Q: The target is a DUF4238 domain-containing protein from Eubacteriales, or possibly one domain of it: MNILGCPLKISATKQIYFPRLYIQHFGISPDKSVTVIRENHKDYFVYRIDVGHDLHENETRVVIRNGFTTIPTKFIRSNGLEPGKDNLFLLGIENGLKVSVKKDML

The starting antibody Fv is: VH: QVQLKESGPGLVQPSQTLSLTCTVSGFTGNLYIDNWVRQATGRGLEWMGGVTSRGNTYYNSALKSRLTITRDTSKSQVFLKMHSLQSEDTATYYCARINLGFASFVFGLDAWGQGTTVTVSS VL: DIQMTQSPASLSASLGETVTIECRASEDIRDNLAWYQQKPGKSPQLLIYNADNLATGVPSRFSGSGSGTQYSLKINSLQSEDVASYFCQHYYELQLTFGGGTKLELK

A model of the two together, with the target as the first chain:
């Protein structure tokens, strides 16, 4: 069975929307602004709960507001993505929410 | 795929504490929510509460004061304890899972146990 | 907490008829709605998720629709194996409330 990510359209304003059940699974209220840790990779992100540790070099604190978060312009450009048209792909993994340009999450 | 099986005492007396076990076997993803649901004979389904694969618990507000849900990941088990049993707690108790991990985009309780019947009688 | 109101409570229909079951949420649940089928003496089974997506193996004569606070389950061309109780449930938040159920019987 192939593991495929859930498609998340990149809005014209460079935002994606997390399905509420995924956010709630991590104890994040979907009706509030919360700060989470985003692990930055070339062609994917991993979002996880901020437990107050010092950040690693590839980590950034980012805000999820009412289920929305902004995708960096550099990531969009370097991966050849078009806001308003292209999707990213979401998969729940053991340590967080993986968001990738690749539909096949292998 | 994933299989769930409930076990428990069957018959209990009023005011006692109910203890149920849900044993999970088969393939299981890394991201899931395990839930307890009960159904009195000829009645509807009542969600009781659940526990996530990260250990976060949540409860039906009406049952919260007397209900505790825990898990033992080393044994792939989920537990329900409910205090101060009364006759209206007579029901079939199910465990059921929401899978959020690999190979599924299905939201909802997509795996159910067979249920275990609990009778509260004097 | 979000309340789920389901109607009718019971329904009798003939083979081949089309039936519709309604579910109303006390507030907007943004399509975070599932339908379950429970055949007599059996555990419930997921039928529809996200308001209109069929679960694996569910016949295409089943369909879901609706948005906001108002949702429906439709069974086209009723078959004898469709005799069951049907329940809606929201998962908009971690209070996974069920509707009261609809018992479907064959005339």
């Amino acid at each position: 069975m192939n593991i495929l990510g859930c498609p998340l359209k990149i809005s014209a304003t460079k935002q994606i929307y997390f399905p509420r059940l995924y956010i709630q699974h991590f104890g994040i209220s979907p009706d509030k602004s919360v700060t989470v840790i985003r692990e930055n990779h070339k062609d994917y992100f991993v979002y996880r709960i901020d437990v107050g540790h010092d950040l690693h070099e590839n980590e950034t604190r980012v805000v999820i507001r009412n289920g929305f978060t902004t995708i960096p312009t550099k990531f969009i450009r370097s991966n050849g993505l078009e806001p308003g048209k292209d999707n990213l792909f979401l998969l729940g993994i053991e340590n967080g929410l993986k968001v990738s340009v690749k539909k096949d999450m292998l | 795929q994933v299989q769930l099986k409930e076990s428990g005492p069957g018959l209990v007396q009023p005011s006692q504490t109910l203890s149920l076990t849900c044993t999970v076997s088969g393939f299981t993803g890394n991201l899931y929510i395990d839930n307890w649901v009960r159904q009195a004979t000829g009645r509807g389904l009542e969600w009781m509460g659940g526990v996530t694969s990260r250990g976060n618990t949540y409860y039906n507000s009406a049952l919260k004061s007397r209900l505790t849900i825990t898990r033992d990941t080393s044994k792939s088990q989920v537990f329900l304890k409910m205090h101060s049993l009364q006759s209206e707690d007579t029901a079939t108790y199910y465990c059921a899972r929401i899978n959020l991990g690999f190979a599924s985009f299905v939201f909802g309780l997509d795996a159910w146990g067979q249920g275990t019947t609990v009778t509260v009688s004097s | 907490d979000i309340q789920m109101t389901q109607s009718p409570a019971s329904l009798s229909a003939s083979l081949g008829e089309t039936v519709t079951i309604e579910c109303r949420a006390s507030e907007d649940i943004r399509d975070n709605l599932a339908w379950y089928q429970q055949k007599p003496g059996k555990s419930p089974q997921l039928l529809i998720y996200n308001a209109d997506n069929l679960a694996t193996g569910v016949p295409s004569r089943f369909s879901g629709s609706g948005s906001g606070t108002q949702y429906s389950l439709k069974i086209n061309s009723l078959q004898s194996e469709d005799v069951a109780s049907y329940f809606c449930q929201h998962y908009y938040e971690l209070q996974l409330t069920f509707g009261g159920g609809t018992k479907l019987e064959l005339k």

Where is the site?

A: It spans a helical stretch around R20 to F26, strand residues including C6, P7 and L91 to I93, and nearby loops. Numbering is sequential along each chain. Antibody residues are marked heavy or light, and unmarked ones are the target's. Every structure and outcome here is computed, and no binding has been measured.

Q: What does light Y91R do in CDR-L3?

A: It is predicted to weaken binding. Neither the starting design nor this mutant can be placed reliably on the target, so contacts offer no explanation. The start remains the working design.

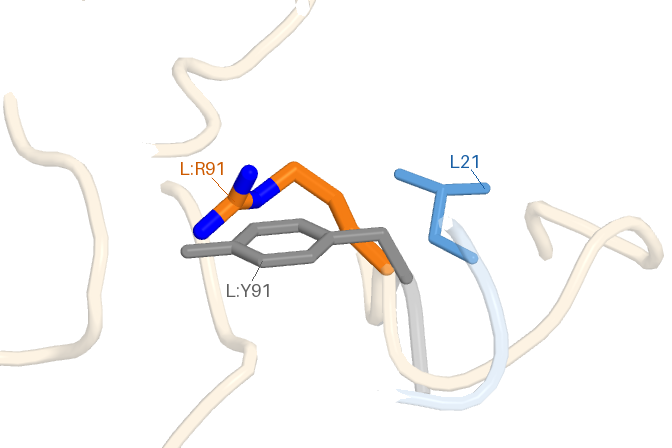
Light Y91R near target L21, with the old binder overlaid on the new pose, the old side chain gray, the new one orange and the target blue. In every panel, a dashed line is a polar contact in that particular model; the text goes by what most predictions agree on, which may be fewer bonds.

Q: And heavy F102G, in CDR-H3?

A: This is predicted to improve binding and becomes the working design. The antibody now settles into a credible pose, with the glycine just grazing I3 and L91. Glycine offers almost no surface, so the benefit probably comes from removing an obstructing ring or letting the loop bend differently.

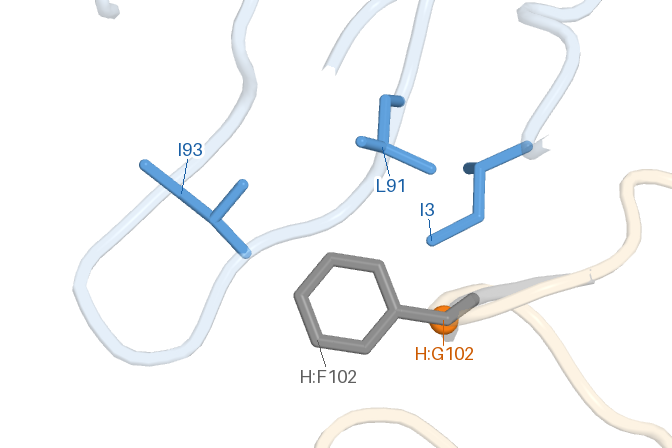
Heavy F102G with target I3, L91 and I93.

Q: What about heavy L100F with light Y91K?

A: The pair is predicted to impair binding severely and is dropped. Heavy L100, in CDR-H3, nestles against L21, Y22 and H25 and forms a backbone hydrogen bond to Y22, while light Y91 rests on L21. The mutant has no dependable pose. A bulkier ring or a charge beside L21 could each be responsible.

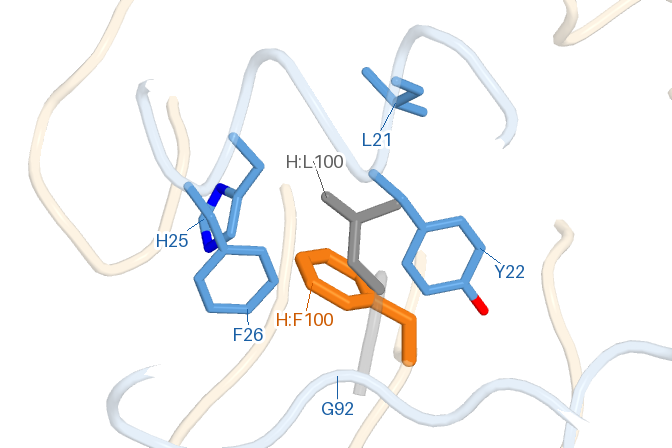
Heavy L100F with target L21, Y22, H25, F26 and G92.

Q: How does heavy L31M fare in CDR-H1?

A: It is predicted to strengthen binding and is kept. Leucine touches Y22, H25 and G92; methionine retains these and also reaches F26 and L97. Its longer, flexible chain seems to fill this largely hydrophobic pocket better, outweighing the loss of hydrogen bonds from heavy Y32 and heavy S53 to H25, and from light Y92 to R20.

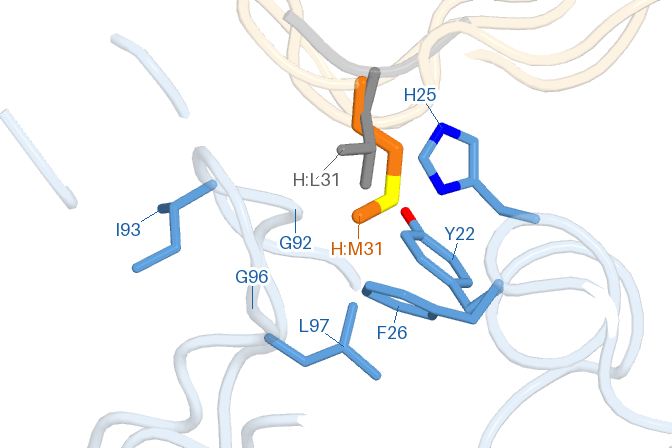
Heavy L31M among target Y22, H25, F26, G92 and L97.

Q: And heavy N30F together with heavy R54V?

A: Together they are predicted to improve binding, and both join the working design. In CDR-H1, phenylalanine meets I93 and E94 as asparagine does, but offers the isoleucine more nonpolar surface. In CDR-H2, valine stays against H25, giving up arginine's contact with F26 and hydrogen bond to N95. Heavy S53 regains its backbone hydrogen bond to H25. Neither mutation can be credited alone.

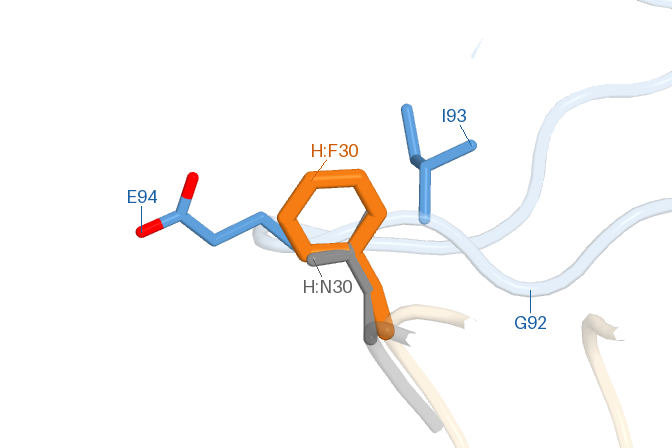
Heavy N30F beside target G92, I93 and E94.

Q: What happens with heavy L100T?

A: Binding is predicted to weaken sharply, so leucine stays. It contacts L21, Y22 and H25 and makes backbone hydrogen bonds with Y22 and G92, whereas threonine only brushes H25. Heavy A103 also leaves M1. The shorter, more polar side chain apparently cannot anchor the loop.

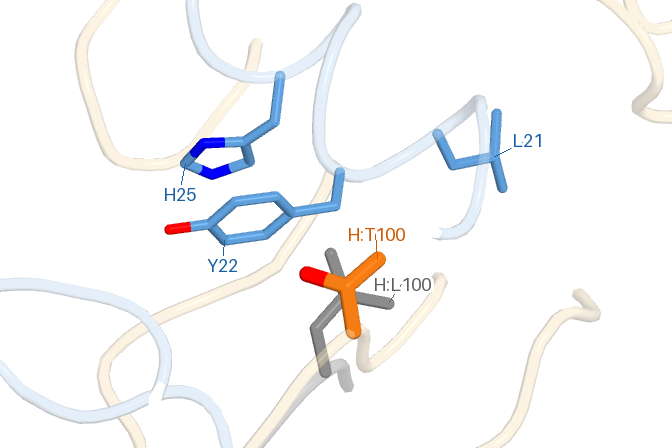
Heavy L100T with target L21, Y22 and H25.

Q: What of heavy N56K with heavy G101K?

A: They are predicted to impair binding greatly, and neither is kept. In CDR-H2, heavy N56 hydrogen-bonds to the backbone of H25 and F26; lysine retains only the contact with G27. Heavy G101 skims L91 and G92, while lysine there skims Y22 instead. Heavy Y58 gains a bond to the G27 backbone, but heavy A103 loses M1 and heavy F107 loses C6. Lost hydrogen bonds and a crowded CDR-H3 are both plausible causes.

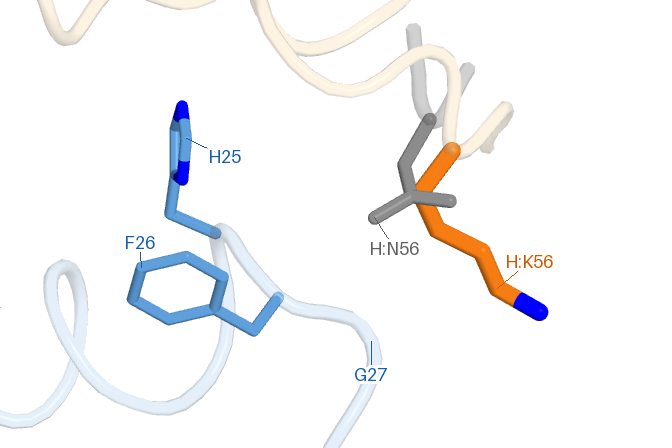
Heavy N56K with target H25, F26 and G27.

Q: And heavy L100V with light N32D?

A: This mutant is predicted to weaken binding markedly and is set aside. Valine holds L21 and Y22 but loses H25 and the bond with G92, and other contacts with M1, C6 and R20 disappear. In CDR-L1, aspartate forms a salt bridge with R20 where asparagine has no lasting contact. Light R30 also bonds to R20 and pairs with target D31, though light E93 comes close to that same negative charge. The new polar contacts seem unable to offset the lost packing.

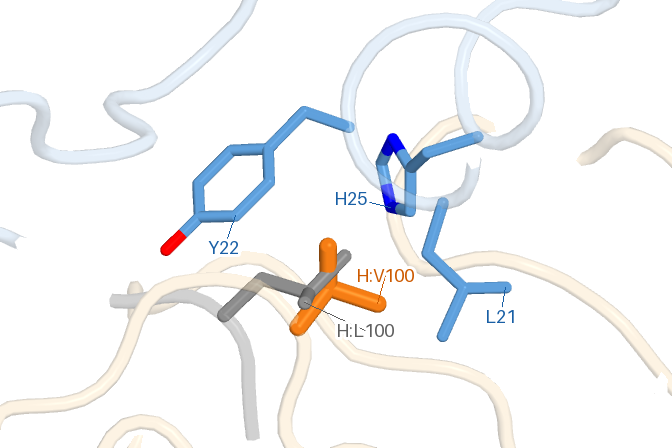
Heavy L100V with target L21, Y22 and H25.

Q: What does heavy Y58N do in CDR-H2?

A: It is predicted to impair binding substantially, so tyrosine remains. Tyrosine hydrogen-bonds to the backbone of Q24, which asparagine hardly reaches. Both can form hydrogen bonds, so length is probably what matters.

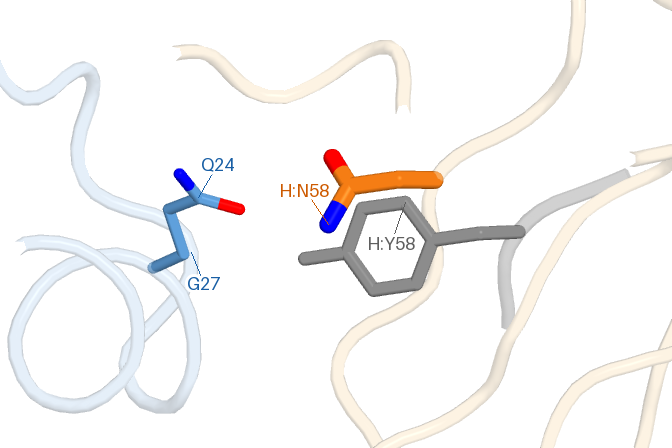
Heavy Y58N with target Q24 and G27.

Q: How about heavy V54R with heavy A103N?

A: The combination is predicted to weaken binding and is not adopted. The restored arginine adds F26 to valine's contact with H25, without recovering its bond to N95. In CDR-H3, asparagine lies against M1 as alanine does. These contacts do not explain the decline.

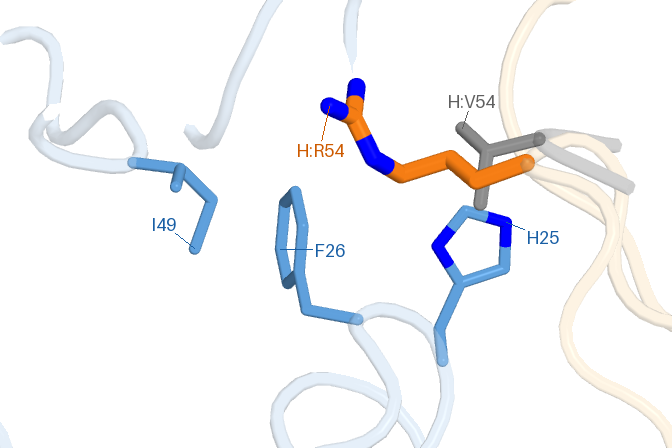
Heavy V54R with target H25, F26 and I49.

Q: And heavy F105Y with heavy F107K, both in CDR-H3?

A: They are predicted to leave binding about the same, and the working design stands. Tyrosine keeps P7 but loses C6, and lysine gives up phenylalanine's contacts with C6, P19 and Y22. Heavy S53 and heavy A103 lose their holds on H25 and M1 too. New contacts from heavy V106 to Y22 and light E93 to R20 may compensate.

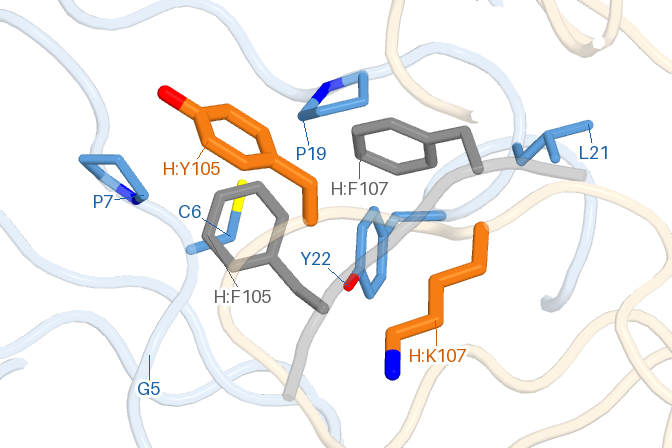
Heavy F105Y and heavy F107K near target C6, P7, P19 and Y22.

Q: What about light Y92T in CDR-L3?

A: It is predicted to impair binding and is discarded. Tyrosine lies against R20, while threonine makes only glancing contact. A broad aromatic ring likely suits arginine's long chain and flat, charged tip better.

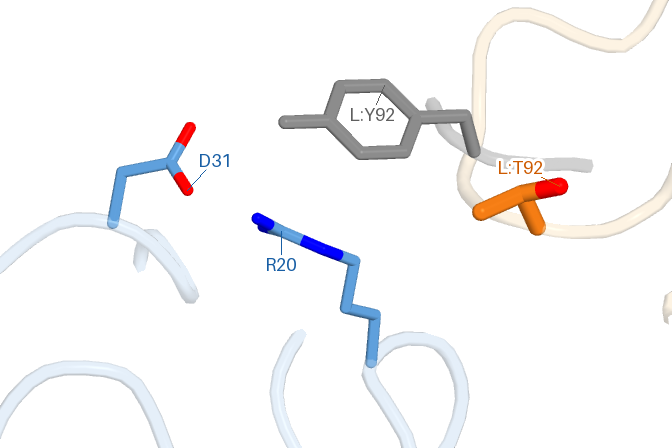
Light Y92T with target R20 and D31.

Q: And heavy L100E with light N32S?

A: Binding is predicted to weaken, so neither is carried forward. Glutamate touches only Y22, losing L21, H25 and both backbone hydrogen bonds, and heavy A103 slips off M1. Light position 32 makes no lasting contact either way, which points toward the charge placed in leucine's nonpolar niche.

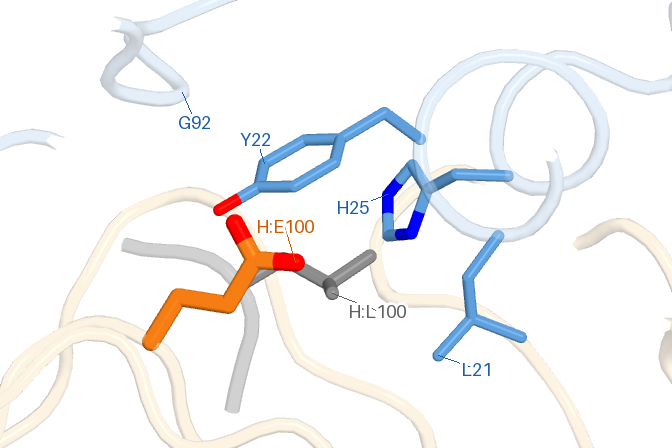
Heavy L100E with target L21, Y22, H25 and G92.

Q: What comes of heavy F105W with light Q95P?

A: The two are predicted to strengthen binding and enter the working design. Tryptophan covers C6 and P7 as phenylalanine does, with a larger ring. Light position 95 stays clear of the target, but nearby light E93 now meets R20. Proline may shape CDR-L3 favorably, though the two effects cannot be separated.

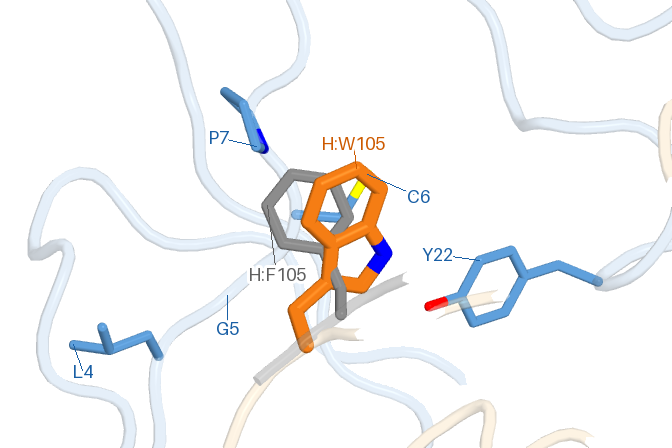
Heavy F105W with target L4, G5, C6, P7 and Y22.

Q: And heavy A103N with light A55D?

A: Binding is predicted to stay essentially unchanged, and neither is kept. Asparagine trades alanine's contact with M1 for faint ones with M1, N2 and I3. Light position 55, in CDR-L2, is away from the target in both designs. This hints that arginine drives the decline when heavy A103N accompanies heavy V54R.

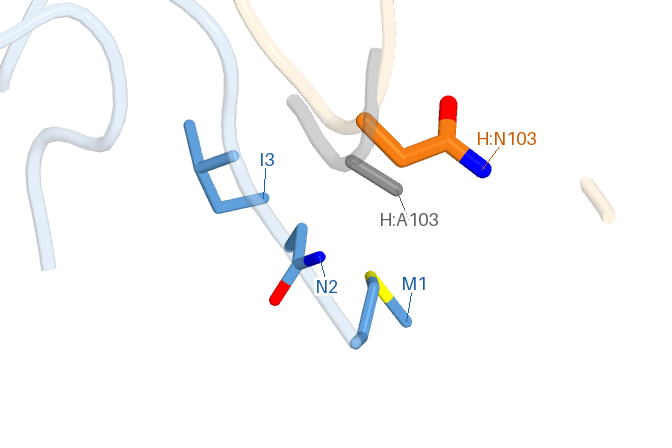
Heavy A103N with target M1, N2 and I3.

Q: What does heavy S104L do in CDR-H3?

A: It is predicted to make little difference to binding, so serine stays. Neither side chain engages the target steadily, although heavy A103 gains a backbone hydrogen bond with L4. The added hydrophobic surface seems to have nothing to meet.

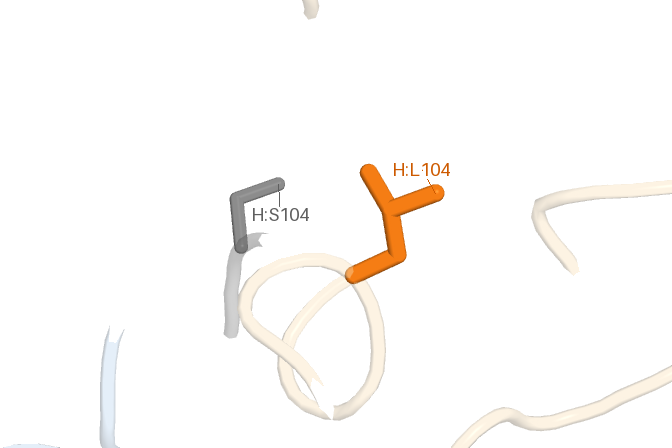
Heavy S104L, with the old binder overlaid on the new pose and no target residue close enough to draw.

Q: Which design is best overall?

A: The one carrying heavy N30F, heavy L31M, heavy R54V, heavy F102G, heavy F105W and light Q95P. It has a confidently modelled interface and is predicted to bind far better than the start.

Its sequence is: VH: QVQLKESGPGLVQPSQTLSLTCTVSGFTGFMYIDNWVRQATGRGLEWMGGVTSVGNTYYNSALKSRLTITRDTSKSQVFLKMHSLQSEDTATYYCARINLGGASWVFGLDAWGQGTTVTVSS VL: DIQMTQSPASLSASLGETVTIECRASEDIRDNLAWYQQKPGKSPQLLIYNADNLATGVPSRFSGSGSGTQYSLKINSLQSEDVASYFCQHYYELPLTFGGGTKLELK

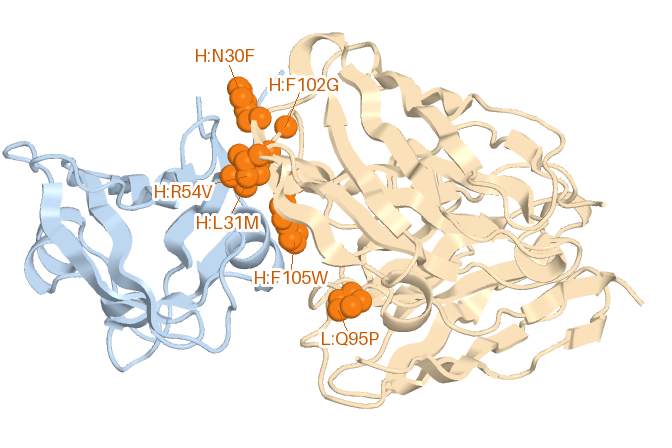
The whole final complex, with the target pale blue, the binder pale orange and side chains that differ from the start as orange spheres.

Q: What does this target want from a binder?

A: The predictions favor close nonpolar packing around L21, Y22 and H25. Leucine at heavy 100 appears central, since every mutant replacing it fares worse, though only threonine is tested alone. Methionine at heavy 31 extends that packing to F26 and L97, and glycine suits heavy 102 better than a bulky ring.

Around this core, they favor hydrogen bonds to the target backbone from Q24 to F26, supplied by heavy T52, heavy N56 and the long heavy Y58, and an aromatic light Y92 against R20, which also forms a salt bridge with light E93. Heavy F30 on I93, heavy V54 on H25 and heavy W105 over C6 and P7 fit well, but each arrives as half of a pair.

They discourage shortening heavy L100, heavy Y58 or light Y92 and, less certainly, adding charge at heavy 56, 100 or 101 or light 91. Extra salt bridges at the rim bring no predicted rescue when the core packing is disturbed.